The starting design was a nanobody (VHH) of 120 residues, set against peptide methionine sulfoxide reductase from Pseudomonas. Every structure and outcome described here is a computational prediction, and nothing was measured in an assay.

The target sequence, which may be one domain of the enzyme: MEDQRSKLINKIPLGTSKAKAFGRTYSISRSDFNTGKSIKVYAEELGGTDFISFNYYITENTALLKPCEMPQDKVMSFLREFELITQSS

The starting nanobody: QLQLVESGGGLVQPGGSLRLSCEASGFTSSHGGMGWYRQAPGKQRELVAYIFIYGTTNYADSVKGRFTISRDNAKNTVYLQMNSLRPEDTAIYYCAKPDVRQYDPRAYYWGKGTPVTVSS

Backbone model:
């Protein structure tokens, strides 16, 4: 089942990358499990103390976003606002 | 009920060392990290050191190489080892833990503070 959350999450590369959101910079990490049906995303603010943490589970009929001890709208705001930082050469 | 209790502050000469401790009690789940802020008279509180849930650390540039944050998860305690202390490190040091129920990342539970004075 496709939903908008899957499209936003799939903008995040596997492994570690950097992103901007909320005027802050984050180190963001994505790990996929169970052939892509379980996704863990964790981000930490560089030079600060903020974090984003959630799991995303995909089933045949639905998808479940599970924040890790934070409000769901904080996770959704991050997903809608983040922009990946491409490394300059 | 939710408490952060600092200890280990005091008077020390320049070049000396102190170890601060912060024990967290009443918190029922693992969330966010913990860290240390400090406030000198007439200045804003500033981040000194922070340790994230998975162990990544951040330090203010002014303390890098001199201060080390660590934690003991079994005791719900975070430590700040302060070496090569300078008079500019004089401040009240506050333990901070994020209130993860809040959207604002700067919404913290705070300890009452432990004073550190570095003077000859």
């Amino acid at each position: 089942m496709e939903d908008q959350r899957s499209k936003l999450i799939n903008k995040i590369p596997l492994g570690t990358s950097k992103a901007k959101a909320f005027g802050r910079t984050y180190s963001i990490s994505r790990s996929d499990f169970n052939t892509g049906k379980s996704i863990k995303v964790y981000a930490e603010e560089l030079g600060g103390t903020d974090f984003i943490s959630f799991n995303y589970y995909i089933t045949e009929n639905t998808a479940l976003l599970k924040p890790c001890e934070m409000p769901q709208d904080k996770v959704m705001s991050f997903l809608r606002e983040f922009e990946l930082i491409t490394q300059s050469s | 009920q939710l408490q952060l209790v600092e200890s280990g502050g005091g008077l020390v000469q320049p070049g000396g060392s102190l170890r601060l401790s912060c024990e967290a009690s009443g918190f029922t789940s693992s969330h966010g990290g913990m860290g240390w802020y400090r406030q000198a008279p007439g200045k804003q509180r500033e981040l000194v050191a922070y340790i994230f849930i998975y162990g990544t650390t951040n330090y203010a540039d002014s303390v890098k190489g001199r201060f080390t944050i660590s934690r003991d998860n079994a005791k719900n305690t975070v430590y700040l080892q302060m070496n090569s202390l300078r008079p500019e490190d004089t401040a009240i040091y506050y333990c901070a833990k994020p209130d993860v129920r809040q959207y604002d990342p700067r919404a913290y539970y705070w300890g009452k503070g432990t004073p550190v004075t570095v003077s000859s």

Residues are numbered sequentially along each chain, not by an antibody scheme. The nanobody gathered around the target loop from Gly47 to Asp50. Its framework Leu47 and CDR2 residues Tyr50 and Phe52 lay against target Thr49, to which Tyr108 of CDR3 made a hydrogen bond. CDR2 also reached target Tyr42 and Glu44 on the adjoining strand. CDR1 met target Glu69 in another loop, while CDR3 stretched across target Phe51 to a helix bearing Lys74 and Ser77. Each round made one edit to the baseline, meaning the best design so far.

Round 1 tried Y50S, replacing the CDR2 tyrosine that rested on target Thr49. The variant ranked far worse than the starting design. It had no reliable predicted pose, so its contacts could not be read, but serine probably left a gap where the ring had covered the threonine.

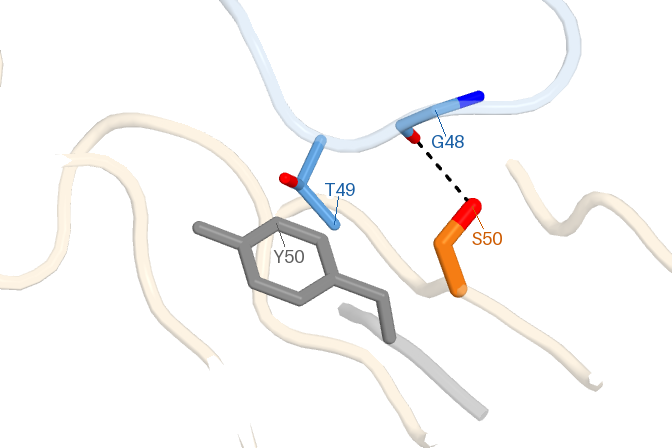
Y50S beside target Gly48 and Thr49, with the old side chain in gray, the new one in orange and target residues in blue. Throughout, dashed lines are the polar contacts of just the one model drawn; only those that persist from model to model count as bonds in the text.

In round 2, P105L changed a CDR3 proline that lay against target Asp50. This design underperformed badly in silico and could not be placed on the target with confidence. Proline restricts the backbone, so leucine may have loosened the loop, or may simply have been too bulky.

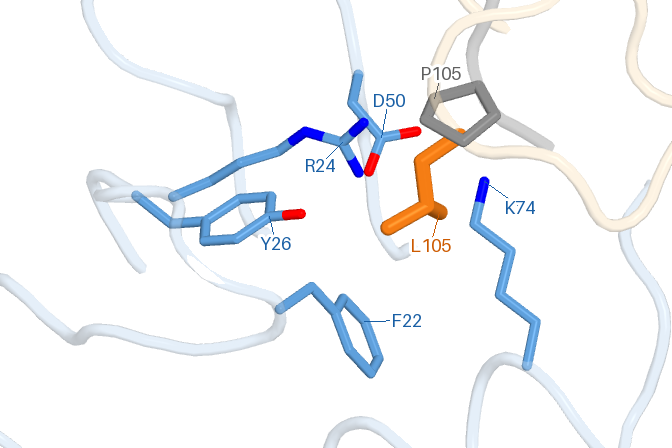
P105L with target Phe22, Arg24, Tyr26, Asp50 and Lys74.

Round 3 made H31Y in CDR1, where the histidine touched target Glu69 and formed a backbone hydrogen bond to it. The design ranked better and became the baseline. Tyr31 lacked that bond but lay against target Phe51 and Cys68 as well as Glu69. Its larger ring likely covered this partly nonpolar patch more fully.

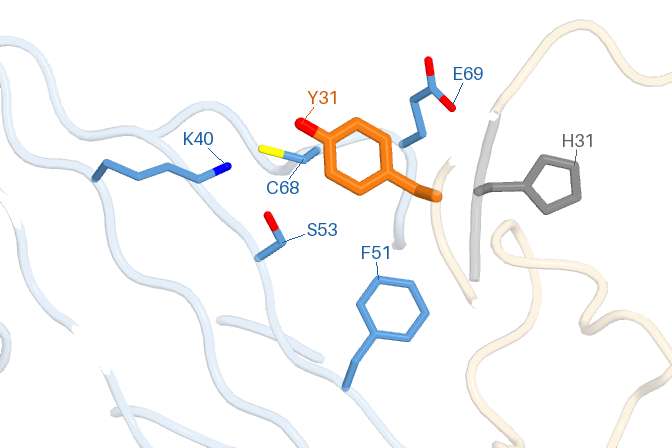
H31Y among target Lys40, Phe51, Ser53, Cys68 and Glu69.

Next door, binder Gly32 only grazed target Phe51, and round 4 changed it with G32M. The result ranked worse. Met32 found no lasting contact, and binder Tyr31 lost its touch on target Cys68, although binder Tyr103 now leaned on target Ser77. A long side chain in place of glycine may have shifted CDR1.

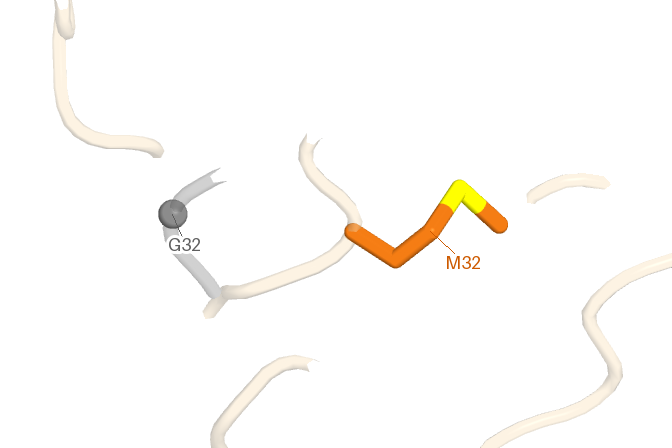
G32M, with the old binder laid onto the new pose and no target residue near enough to draw.

Round 5 tested Y103D in CDR3. The tyrosine lay along Asp73 and Lys74 of the target helix and hydrogen-bonded to its Ser77. The variant ranked far below the baseline. Asp103 merely brushed target Pro71 and Lys74, probably because it was too short to cover the helix and brought a negative charge near target Asp73.

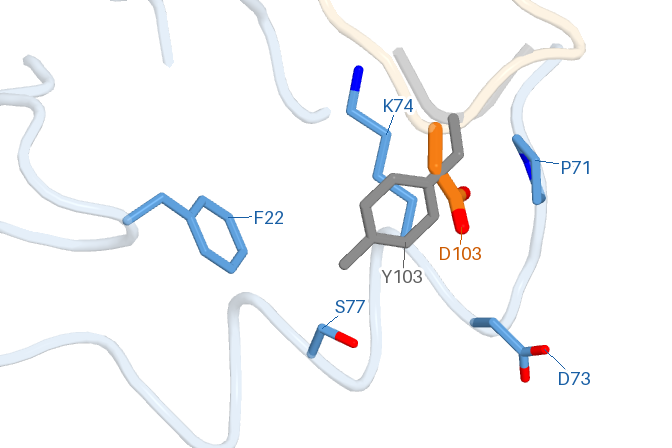
Y103D with target Phe22, Pro71, Asp73, Lys74 and Ser77.

The edit in round 6, S29R, replaced a CDR1 serine that hydrogen-bonded to target Glu69. It underperformed in silico. Arginine might be expected to pair with glutamate, but Arg29 made only marginal contact with it. The long, flexible side chain apparently gave up the bond without gaining a salt bridge.

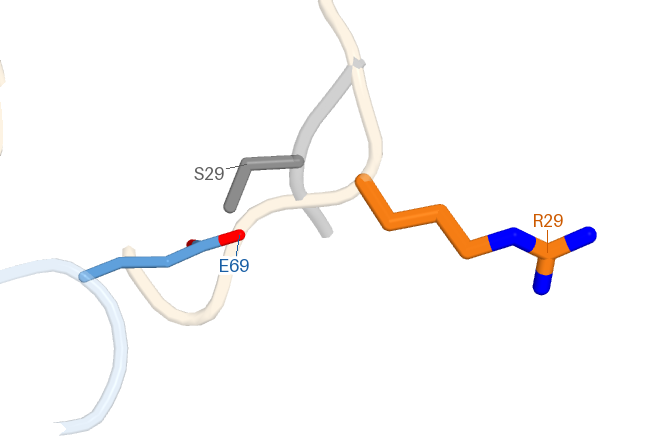
S29R near target Glu69.

Round 7 applied Y50S to the baseline that now carried Tyr31, with binder Tyr50 still resting on target Thr49. Once more the variant ranked far worse and had no dependable pose. The gain in CDR1 evidently could not make up for losing this ring.

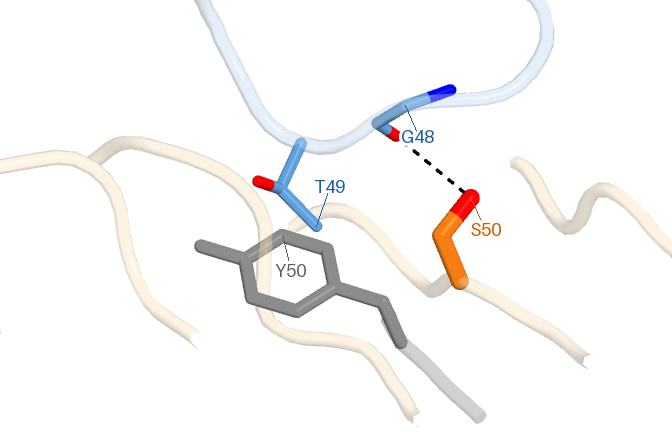
Y50S next to target Gly48 and Thr49.

In round 8, R101E reversed the charge of a CDR3 residue that skimmed target Glu69 and Pro71. The design ranked worse. Glu101 kept only a faint contact with Pro71, while binder Ser30 gained a backbone hydrogen bond to Glu69. Repulsion between the new glutamate and the target's is a plausible cause, though such light contacts settle little.

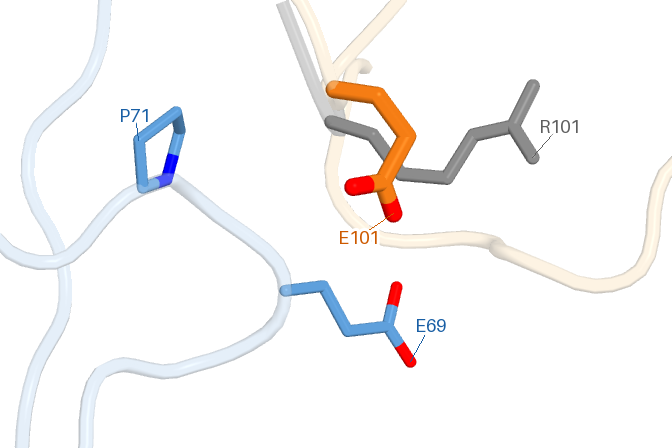
R101E beside target Glu69 and Pro71.

Round 9 tried Y50N, putting a mid-sized polar side chain where the tyrosine met target Thr49. It underperformed by a wide margin in silico, and its placement was uncertain. Asparagine and serine can both form hydrogen bonds, so what they lacked was most likely the broad aromatic surface.

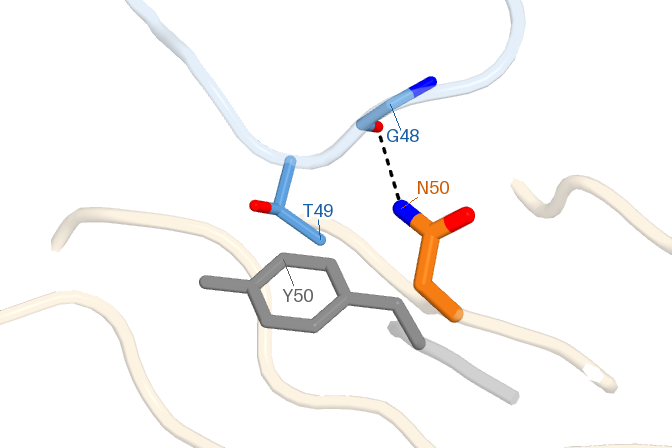
Y50N with target Gly48 and Thr49.

Round 10 made S29D, at the binder serine that hydrogen-bonded to target Glu69. This variant outperformed the baseline in silico, and S29D+H31Y was carried forward. Asp29 sat close to the like-charged Glu69, normally a penalty, but binder Ser30 and Tyr31 both gained backbone hydrogen bonds to that glutamate. Aspartate may have favored a CDR1 shape that presented the backbone well. Charge alone would have predicted the opposite order for arginine and aspartate here.

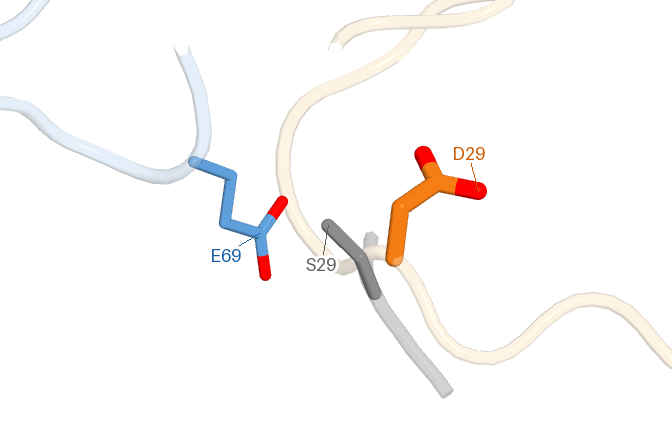
S29D near target Glu69.

In round 11 the edit was N58E. This CDR2 asparagine lay against target Gly47 and hydrogen-bonded to the backbone of target Glu45 and Gly48. The variant ranked far worse, with no trustworthy pose. An amide can donate hydrogen bonds to backbone carbonyls, whereas the longer, charged glutamate cannot, which may explain the loss.

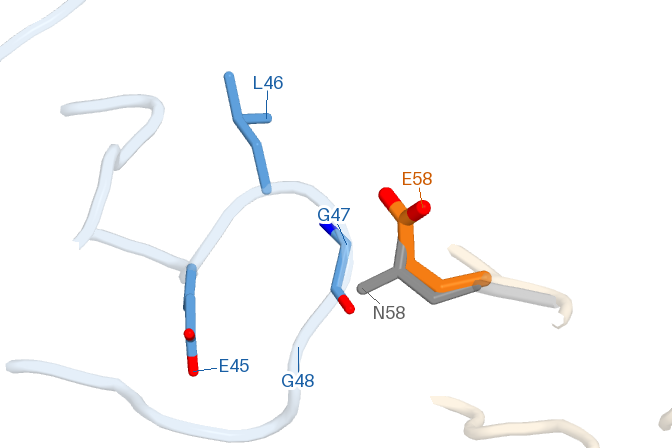
N58E, laid onto the earlier design's pose, with target Glu45, Leu46, Gly47 and Gly48.

Round 12 tested Y54S, at a CDR2 tyrosine that leaned on target Tyr42. The ranking was essentially unchanged, and the baseline kept its tyrosine. Ser54 hydrogen-bonded to target Glu44 instead, so a polar contact seems to have offset the lost aromatic one.

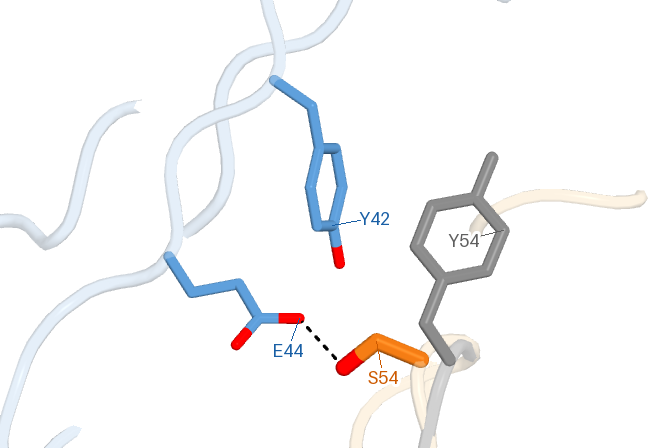
Y54S with target Tyr42 and Glu44.

Round 13 brought P98K, at a CDR3 proline that had no consistent contact with the target. The design ranked better, making S29D+H31Y+P98K the baseline. Lys98 lay against target Thr49 and hydrogen-bonded to both its side chain and its backbone. Lysine probably had the reach to deliver a donor to a loop that proline left unengaged.

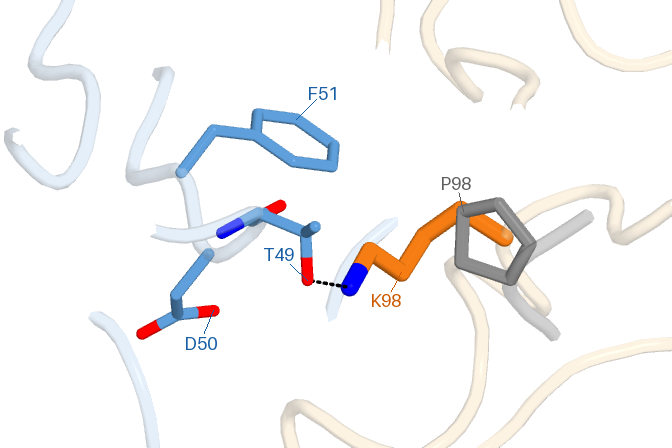
P98K beside target Thr49, Asp50 and Phe51.

In round 14, K98Y exchanged that lysine, with its bonds to target Thr49, for an aromatic residue. The variant underperformed heavily in silico. Yet Tyr98 touched target Thr49, Asp50 and Phe51 and hydrogen-bonded to Asp50 and Lys74, so the contacts alone do not explain the drop. The lost bonds to Thr49, or the positive charge, may have mattered more than the added surface.

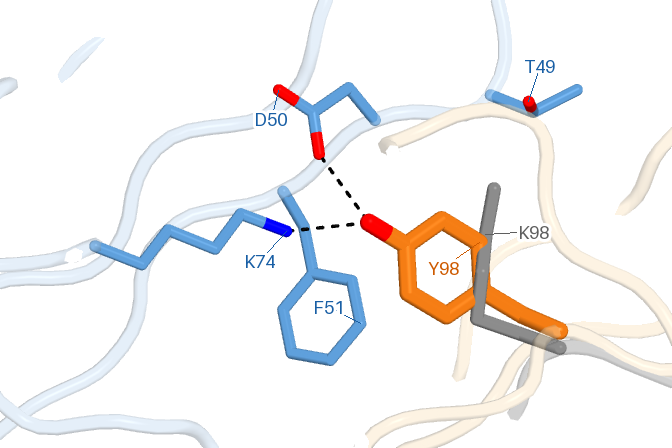
K98Y among target Thr49, Asp50, Phe51 and Lys74.

Round 15 made Y103R, at the tyrosine that lay along target Asp73 and Lys74 and bonded to Ser77. It ranked about level with the baseline and was not kept. Arg103 preserved the Lys74 contact and the Ser77 bond, and formed a salt bridge with Asp73. Unlike aspartate, arginine was apparently long enough to stand in for the ring.

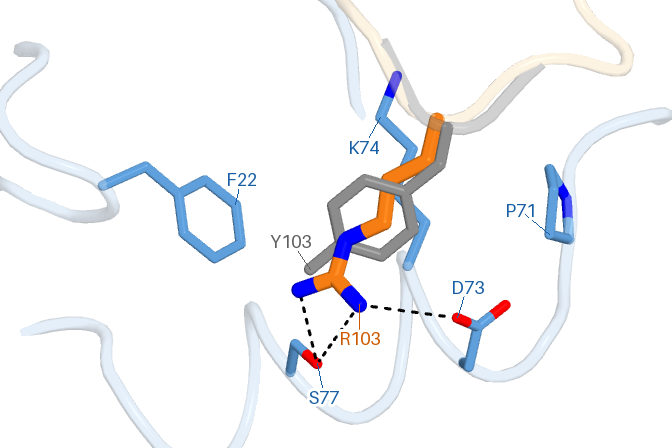
Y103R with target Phe22, Pro71, Asp73, Lys74 and Ser77.

The edit in round 16 was T56S, which removed a methyl group from the CDR2 threonine hydrogen-bonded to target Glu44. The design ranked far worse, and no convincing pose emerged. Since serine retains a hydroxyl, the known contact does not account for this. Threonine's branching may have held the hydroxyl or the local backbone in position.

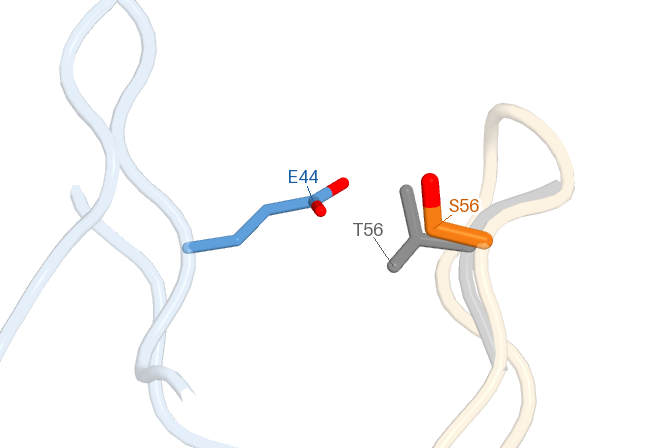
T56S, laid onto the earlier design's pose, beside target Glu44.

Round 17 tried K98T, shortening the side chain that lay against target Thr49 and bonded to it. This variant sharply underperformed in silico and could not be positioned reliably. Threonine can donate a hydrogen bond, but it carries no charge and presumably fell short of the target loop.

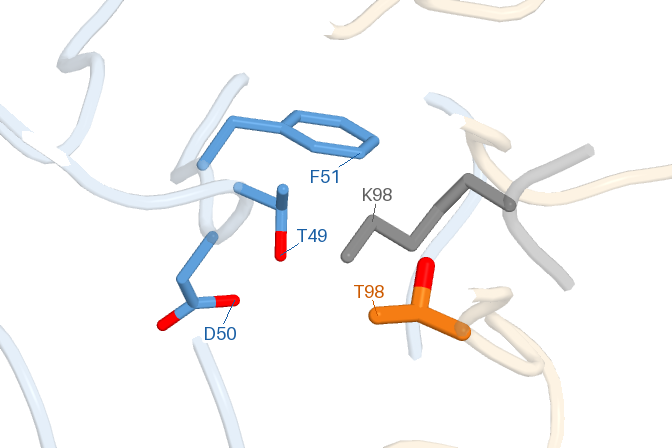
K98T with target Thr49, Asp50 and Phe51.

In round 18, Y103F removed the hydroxyl from the tyrosine that bonded to target Ser77 and covered Asp73 and Lys74. The ranking hardly moved, and the baseline stood. Phe103 lay against target Phe22, Asp73, Lys74 and Ser77, with a backbone hydrogen bond to Lys74. The hydroxyl therefore seemed dispensable as long as a large side chain covered the helix.

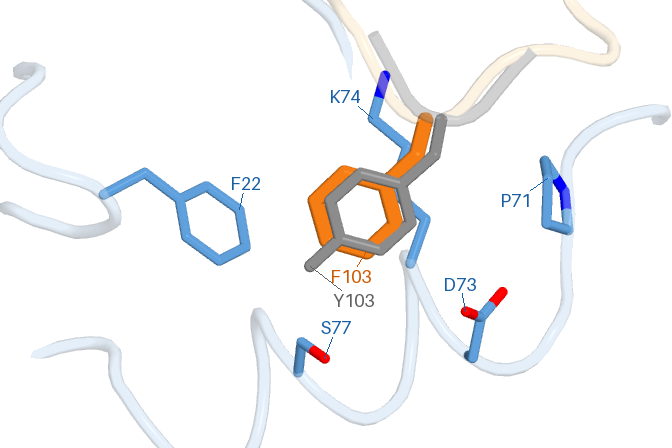
Y103F among target Phe22, Pro71, Asp73, Lys74 and Ser77.

The best design overall was S29D+H31Y+P98K, which ranked far better than the start and had a confidently predicted interface.

Its sequence: QLQLVESGGGLVQPGGSLRLSCEASGFTDSYGGMGWYRQAPGKQRELVAYIFIYGTTNYADSVKGRFTISRDNAKNTVYLQMNSLRPEDTAIYYCAKKDVRQYDPRAYYWGKGTPVTVSS

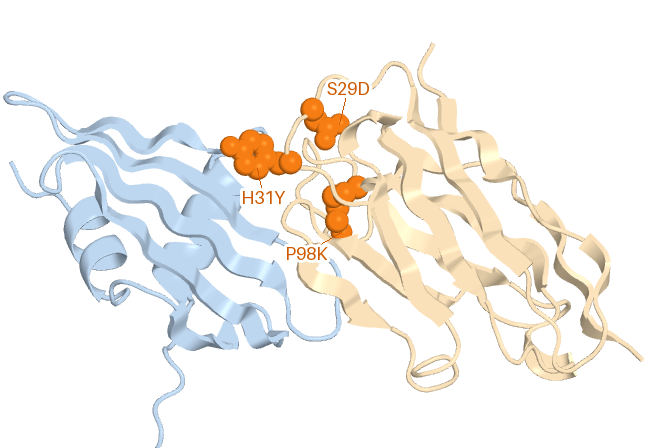
The whole final complex, with the target in pale blue, the binder in pale orange and the side chains of S29D+H31Y+P98K as orange spheres.

Taken together, the predictions favored a binder that enclosed target Thr49 and satisfied the polar groups around it. On the binder, that meant an aromatic ring at 50, a long, positively charged donor at 98, an asparagine at 58 facing the target backbone, a threonine at 56 facing target Glu44, and a proline at 105 against target Asp50. Binder Leu47, Phe52, Val100 and Tyr108 also lined the interface but were never varied.

Around target Phe51 and Glu69, the predictions preferred a CDR1 with tyrosine at 31, glycine at 32 and aspartate at 29, with its backbone bonding to the glutamate. Binder position 103 needed a large side chain on the target helix, and tyrosine, phenylalanine and arginine served about equally, while position 54 accepted tyrosine or serine. The changes to avoid for predicted binding were smaller side chains at binder positions 50 and 56, tyrosine or threonine at 98, acidic residues at 58, 101 and 103, and added bulk such as Arg29, Met32 or Leu105.